# Side-chain changes in an antibody Fv against a DUF951 protein

The target was a DUF951 domain-containing protein from the Terrabacteria group.

Target sequence: MRTVQVHLDDRVEMRKPHPCGGRTWRIVRVGADIGMVCETCGRRVLIPRDVFNKRVKRVLPSQDETATGGVS

Starting Fv, with heavy (HC) and light (LC) chains each numbered sequentially: VH: QVQLVQSGAEVKKPGASVKVSCKASGYTSTFGAYHWVRQAPGQGLEWMGYINAYTGITIYHQNFKDRVTMTRDTSISTAYMELSRLRSDDTAVYYCARDDYDEDGNQYTAPWGQGTTVTVSS VL: DIVMSQSPSSLSASVGDRVTITCKSSQSIYYDLAGINDLAWYQQKPGKSPKLLIYWAYKRLSGVPDRFSGSGSGTDFTLTISSLQPEDFATYYCQQFLSGLTFGQGTKLEIK

In silico complex, binder last:
Amino acid sequence: MRTVQVHLDDRVEMRKPHPCGGRTWRIVRVGADIGMVCETCGRRVLIPRDVFNKRVKRVLPSQDETATGGVS
Amino acid sequence: QVQLVQSGAEVKKPGASVKVSCKASGYTSTFGAYHWVRQAPGQGLEWMGYINAYTGITIYHQNFKDRVTMTRDTSISTAYMELSRLRSDDTAVYYCARDDYDEDGNQYTAPWGQGTTVTVSS
Amino acid sequence: DIVMSQSPSSLSASVGDRVTITCKSSQSIYYDLAGINDLAWYQQKPGKSPKLLIYWAYKRLSGVPDRFSGSGSGTDFTLTISSLQPEDFATYYCQQFLSGLTFGQGTKLEIK
């Protein structure tokens, strides 16, 4: 099973574009579920980690992984 | 109690601009968007666009894209909508509304401001 | 734009009646990532701002009376008021929020 490592405040792109036209989500919760907020419309979702791993396209470059790292 | 308080009524001439403010009080959500919606006399609701409160990213409905500017000042929890090159058919009540989230994180659009009447007359 | 079409445009009813207002979207407004339909219902009285009643097609906002209920999925949605009260005479709007916001044209509910 594909596993994608993310940290709080990471930005990600999902395989299906958000219908609002936004391309990126910000990670706001990391645990058994992944919480993310669309950077365009502010839509917040909480999805199971296995759904996240299947649906994420890529993690954008993290600015400071040591400052946001807590859950992995 | 969360409230959105808008600036007062405006009377403008054709060709002018108007800037309406929308201050959030009693609540400082980091996420979500401010939406701007107008309603001409006797007409339905017309969405103009939004600005993401956190990122400042804007999306404008194409009917307003070339005349509207939406901004926000996070330090005072205030959003602004400026509409330029006003015409008489821009006469309407202009509402702001803010996204909020229930305890499961599901988004909804409430509260709404009281509305700002903008009258454009020659 | 996702077009929202309401039916009827106006409706006359009496206190105590059960009324149904329908809303149809030009395309599905189901958001599969969240598993929800991005539909809301608003009530607006003359001179007042819109008041959110229902979001997620069926979920009542806190403080909204339980006589208001929403149902439907995909493209077809319904607001039902199970027993009209005098304060329910207003205009009702459906609204999608999957991609931008689009409002239906409104349904004016008048006293018979």

All structures and binding outcomes here came from computation, not experiment.

## The HC CDR2 and LC CDR1 contacts

With HC I57V/LC D32E in place, predicted binding stayed level, and the starting design remained the reference. The shorter HC Val57 kept contact with target Thr40 but lost Glu39. LC Glu32 only grazed target Lys16 and Arg55, whereas aspartate had formed a salt bridge with Lys16, suggesting that this bridge was dispensable.

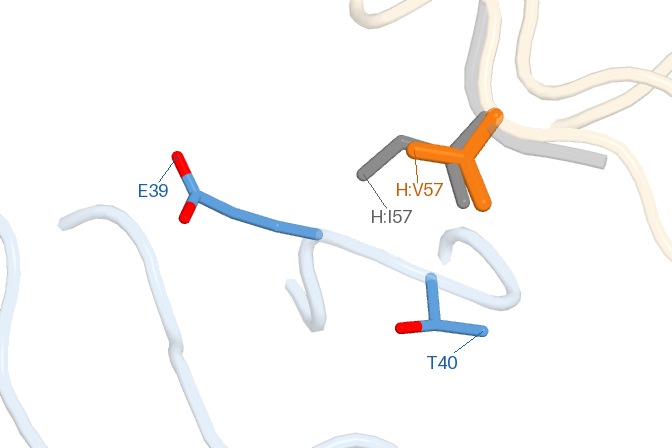
HC I57V, with the old side chain in gray, the new one in orange, and target Glu39 and Thr40 in blue. Here and below, any dashes link polar atoms that lie close in one sampled model; the description keeps to bonds found in a majority of the models.

HC N52S/LC L98Y was flagged for a possible loss of affinity and was dropped. HC Asn52 had hydrogen-bonded to the target backbone at Glu39 and Thr40, and LC Leu98 had rested against target Pro19. The mutant could not be placed reliably, so neither change could be singled out.

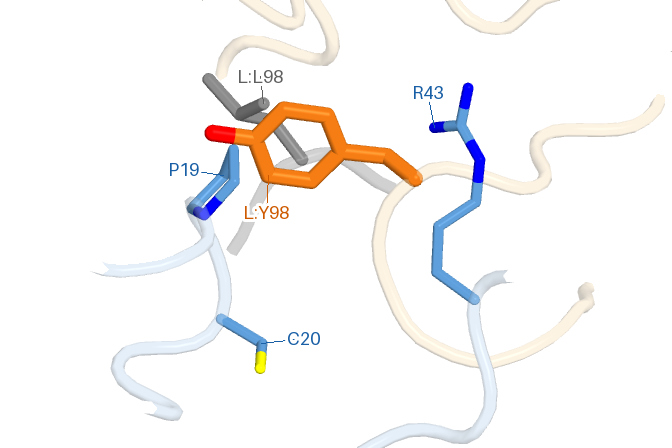
LC L98Y with target Pro19, Cys20 and Arg43.

The LC D32Y mutant was expected to bind more strongly than the reference, and replaced it. Tyrosine lay against target Lys16 in place of the salt bridge. LC Tyr31 gained a hydrogen bond to target His18 and contact with Val45, and HC Gln107 bonded to target Arg43, although LC Leu33 lost target Ile47. The benefit may have come partly from these surrounding adjustments.

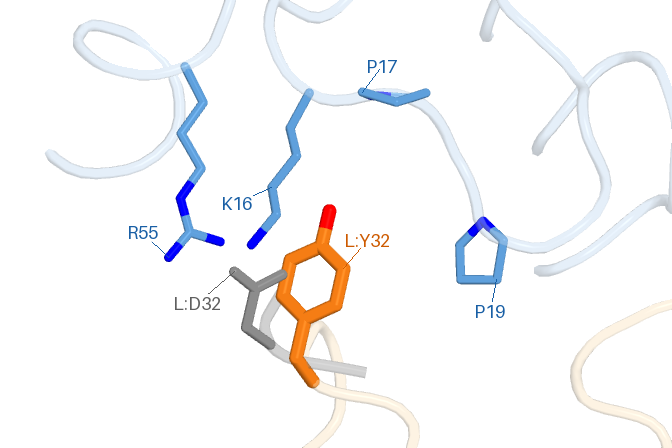
LC D32Y with target Lys16, Pro17, Pro19 and Arg55.

The HC F31M/LC D38E mutant showed far poorer computed binding and was discarded. HC Phe31 had covered target Arg26, Val28 and Val37, while LC Asp38 had paired with target Arg43. Both changes preserved general chemical character but altered shape; without a dependable model of the complex, the cause remained open.

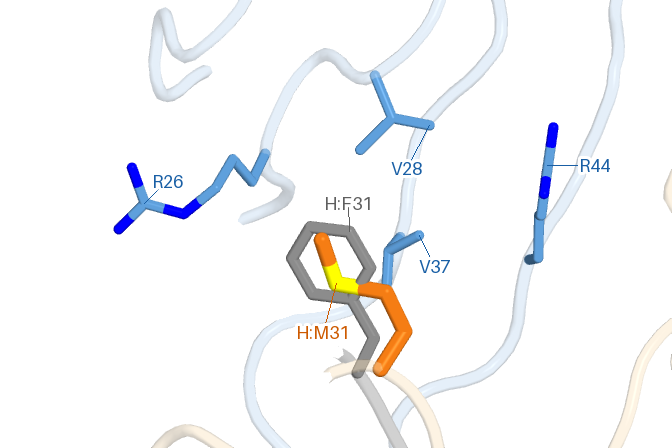
HC F31M with target Arg26, Val28, Val37 and Arg44.

The modelled grip of HC Y50L tightened, making this mutant the reference. Leucine kept contact with target Cys41 but gave up Thr40. HC Asn52 and Gln107 gained hydrogen bonds to the target backbone at Cys38 and Arg44, respectively, and HC Ile59 reached target Cys20, while hydrogen bonds to target His18 and Arg43 disappeared. The smaller side chain perhaps let its neighbours settle against the target's cysteines.

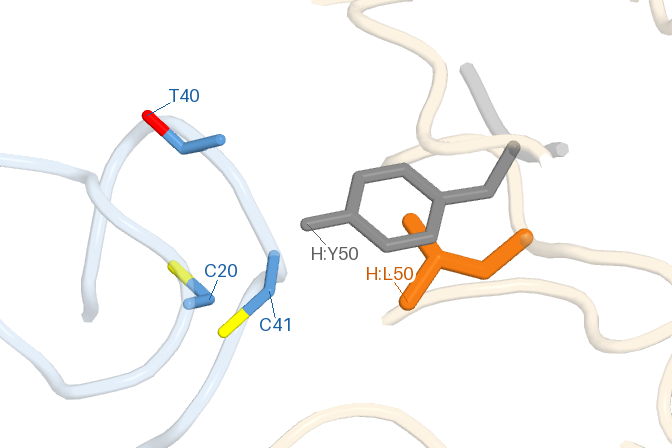
HC Y50L with target Cys20, Thr40 and Cys41.

## LC CDR1, HC CDR3 and the target's basic residues

With LC D38Y in place, predicted binding fell, and aspartate was retained. Tyrosine packed against target Arg43 but removed the salt bridge. LC Phe97 gained contacts with that arginine as LC Tyr31 lost its own. Leaving the positive charge without a partner probably cost more than the packing returned.

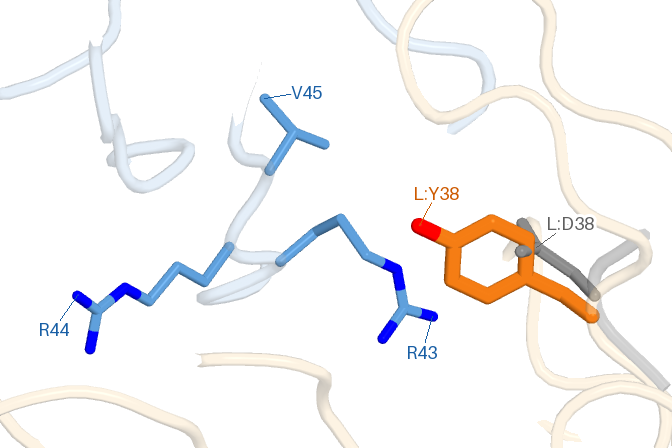
LC D38Y with target Arg43, Arg44 and Val45.

HC Y101E/LC Y32W registered as possibly neutral for affinity and was not kept. HC Glu101 traded tyrosine's hydrogen bond to the backbone of target Gly42 for a salt bridge with Arg44. LC Trp32 lay against target Lys16 and Arg55, as tyrosine had in the reference, so the larger ring found no new partner.

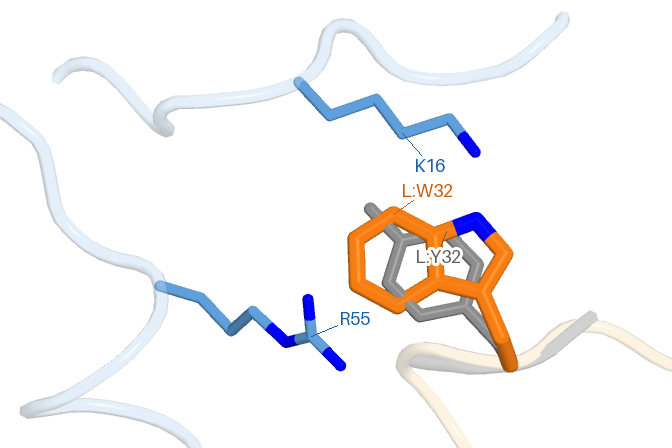
LC Y32W with target Lys16 and Arg55.

For LC Y31A, binding was expected to be far weaker than that of the reference, which stood. Tyrosine had spanned target His18, Pro19, Arg43 and Val45, whereas alanine scarcely reached Arg43. This single change suggested that the broad aromatic side chain was a major anchor.

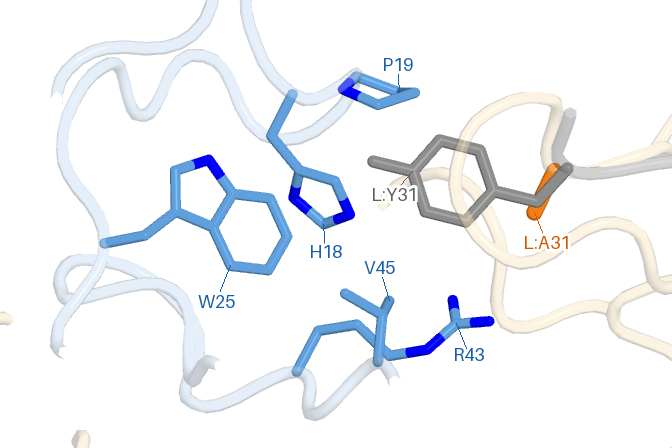
LC Y31A with target His18, Pro19, Trp25, Arg43 and Val45.

The HC Y101D/LC Y31T mutant showed much poorer predicted binding and was set aside. HC Asp101 exchanged the bond to target Gly42 for a salt bridge with Arg44, as glutamate had. LC Thr31 lost the same packing as alanine, making it the likelier cause. New contacts from HC Gln107 and LC Phe97 to target Arg43 did not compensate.

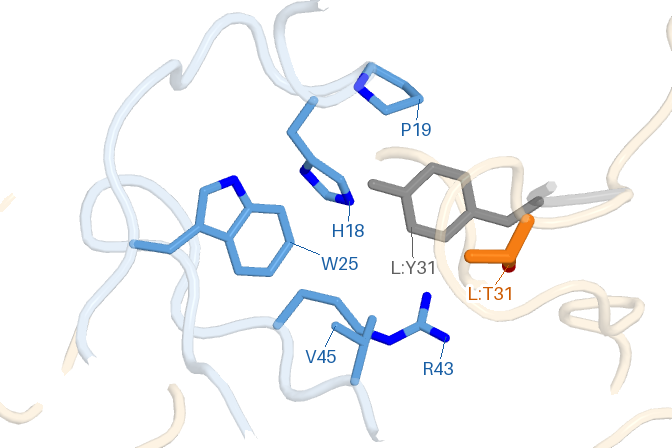
LC Y31T with target His18, Pro19, Trp25, Arg43 and Val45.

The computed grip of HC D102N/LC Y32E tightened, and both changes entered the reference. LC Glu32 replaced tyrosine's packing with a salt bridge to target Arg55. HC Asn102 brushed target Arg44, where aspartate had made no steady contact, and HC Gln107 lost its bond to that residue's backbone. The new bridge was a plausible contributor, but LC Glu32 had not formed it in the first mutant, so context apparently mattered.

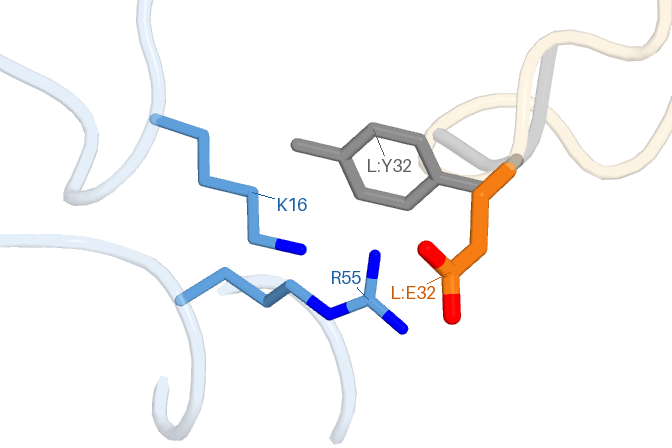
LC Y32E with target Lys16 and Arg55.

With HC D104W in place, modelled binding held level, and the reference was unchanged. A salt bridge to target Arg29 gave way to glancing contact with Leu46. Either the bridge mattered little, or new contacts from HC Gln107 and LC Phe97 to target Arg43 offset its loss.

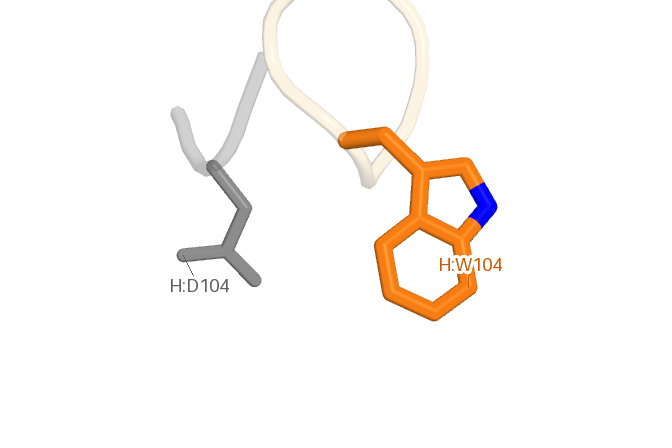
HC D104W, with the old binder overlaid on the new pose and no target residue near enough to draw.

HC G105N/LC D38Y was flagged for a possible affinity gain and became the reference. HC Gly105 had skimmed target Arg44, and asparagine made no steady contact. LC Tyr38 again replaced a salt bridge with packing against target Arg43, which lost LC Tyr31 and gained a hydrogen bond from the LC Phe97 backbone. This time, however, HC Asp99 paired with target Arg43, and HC Glu103 with target Arg44. The substitute charge partner may explain why a change that was unfavorable alone was accommodated here.

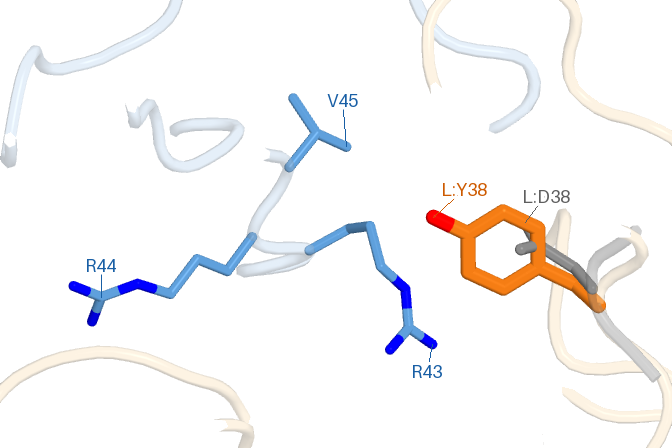
LC D38Y with target Arg43, Arg44 and Val45.

The HC F31G/LC Y31K mutant was expected to bind far more weakly than the reference and was dropped. HC Gly31 lost the ring's packing against target Arg26, Val28 and Val37, leaving faint contact with Val37 and Gly42. LC Lys31 kept target Pro19 but lost His18 and Val45, and LC Ala34 also lost that valine. Because both rings went together, their separate costs were unknown.

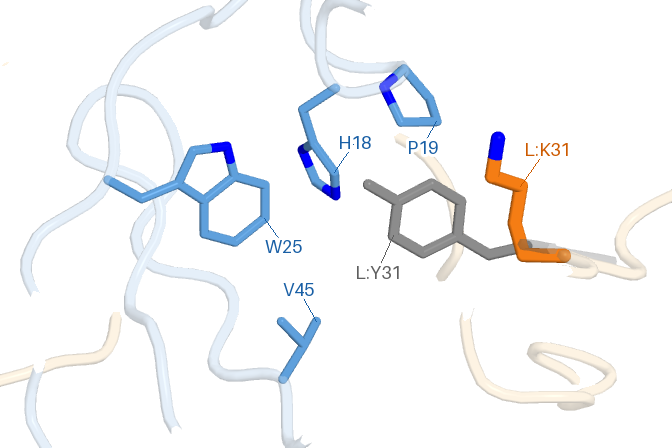
LC Y31K with target His18, Pro19, Trp25 and Val45.

The HC D99S mutant showed poorer computed binding, so aspartate stayed. Serine lost the salt bridge to target Arg43 and found no steady partner. LC Phe97 also lost its packing there, although LC Leu98 gained a backbone hydrogen bond and LC Tyr31 reached target Trp25. The result supported the inference that target Arg43 favored a nearby carboxylate.

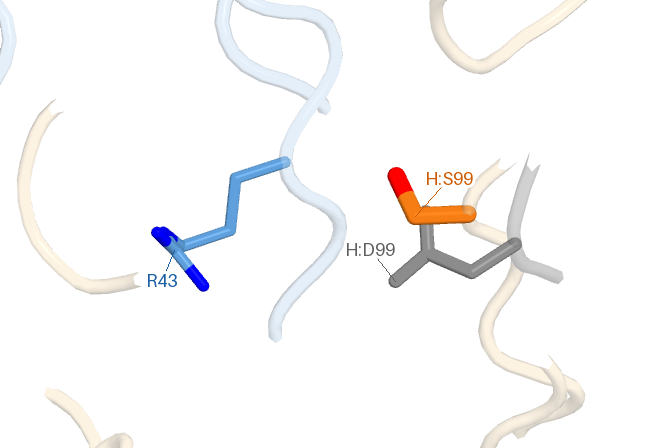
HC D99S with target Arg43.

## Around the target's cysteine loops and Arg43

The predicted grip of HC G32L/HC L50Y loosened greatly, and neither change was kept. HC Leu32, like glycine, hardly met target Gly42, and HC Tyr50, like leucine, contacted target Cys41. However, HC Asn52 lost its bond to target Cys38, and HC Tyr54 lost target Arg26. Added bulk may have displaced these neighbours, consistent with the earlier preference for HC Leu50.

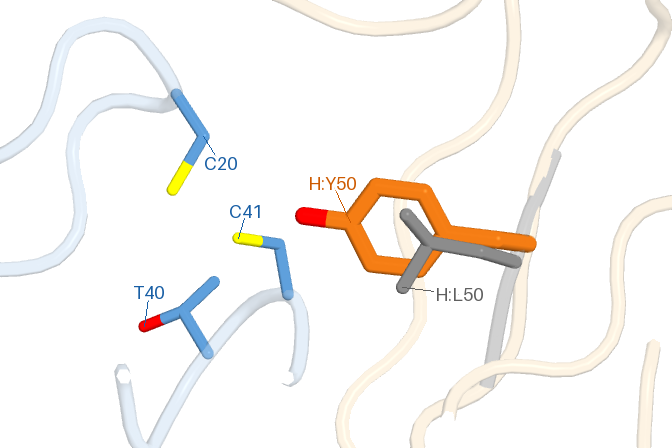
HC L50Y with target Cys20, Thr40 and Cys41.

With HC Y108F in place, predicted binding stayed level, and tyrosine was retained. Both rings made only marginal contact with target Arg43, so the hydroxyl appeared to contribute little.

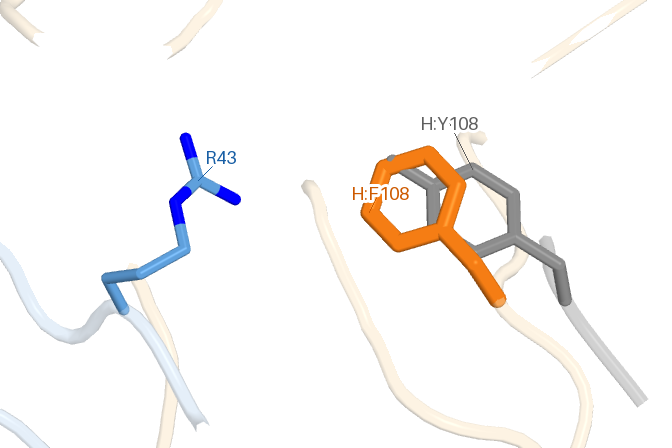
HC Y108F with target Arg43.

HC I59N/LC S99K was flagged for a possible large loss of affinity and was rejected. HC Ile59 had packed against target Cys20 and Thr40, whereas polar asparagine merely grazed Cys20. LC Lys99 still touched target Pro19 but lacked serine's hydrogen bond to its backbone. Either loss could have contributed.

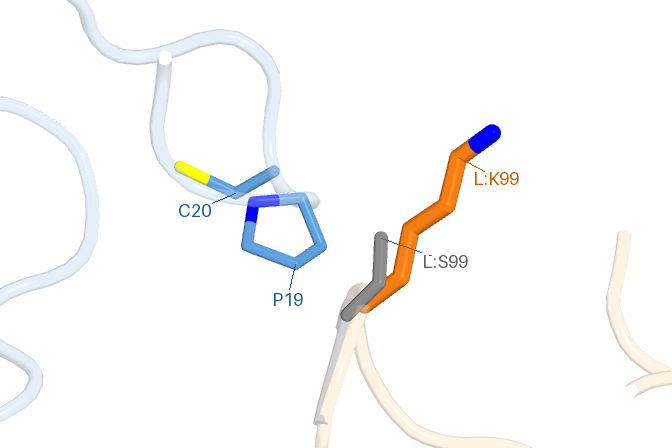
LC S99K with target Pro19 and Cys20.

## The interface as a whole

The best design differed from the start by HC Y50L/D102N/G105N and LC D32E/D38Y. It had a confidently modelled interface and was predicted to bind far better than the starting Fv.

Its sequence: VH: QVQLVQSGAEVKKPGASVKVSCKASGYTSTFGAYHWVRQAPGQGLEWMGLINAYTGITIYHQNFKDRVTMTRDTSISTAYMELSRLRSDDTAVYYCARDDYNEDNNQYTAPWGQGTTVTVSS VL: DIVMSQSPSSLSASVGDRVTITCKSSQSIYYELAGINYLAWYQQKPGKSPKLLIYWAYKRLSGVPDRFSGSGSGTDFTLTISSLQPEDFATYYCQQFLSGLTFGQGTKLEIK

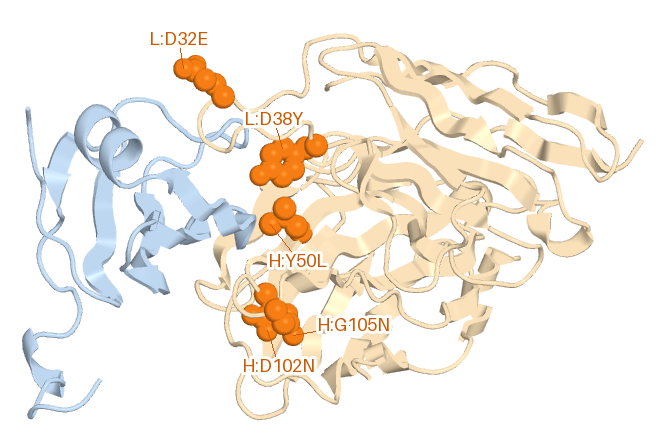
The final complex, with the target in pale blue, the binder in pale orange and the changed side chains as orange spheres.

The predictions favored aromatic anchors, most clearly LC Tyr31 against target His18, Pro19 and Val45, and probably HC Phe31 against target Arg26, Val28 and Val37. They also favored acidic partners for the target's arginines: HC Asp99 for Arg43 and, on less direct evidence, HC Glu103 for Arg44 and LC Glu32 for Arg55. LC Tyr38 was favored only alongside HC Asn105, when target Arg43 had another charge partner.

At the target's cysteine loops, the preferred arrangement combined aliphatic HC Leu50 and Ile59 with small polar HC Asn52 and LC Ser99, which bonded to the target backbone; of these, only HC Leu50 was tested alone. The predictions argued against removing the anchoring rings, leaving target Arg43 unpaired, or adding bulk at HC positions 32 and 50 together.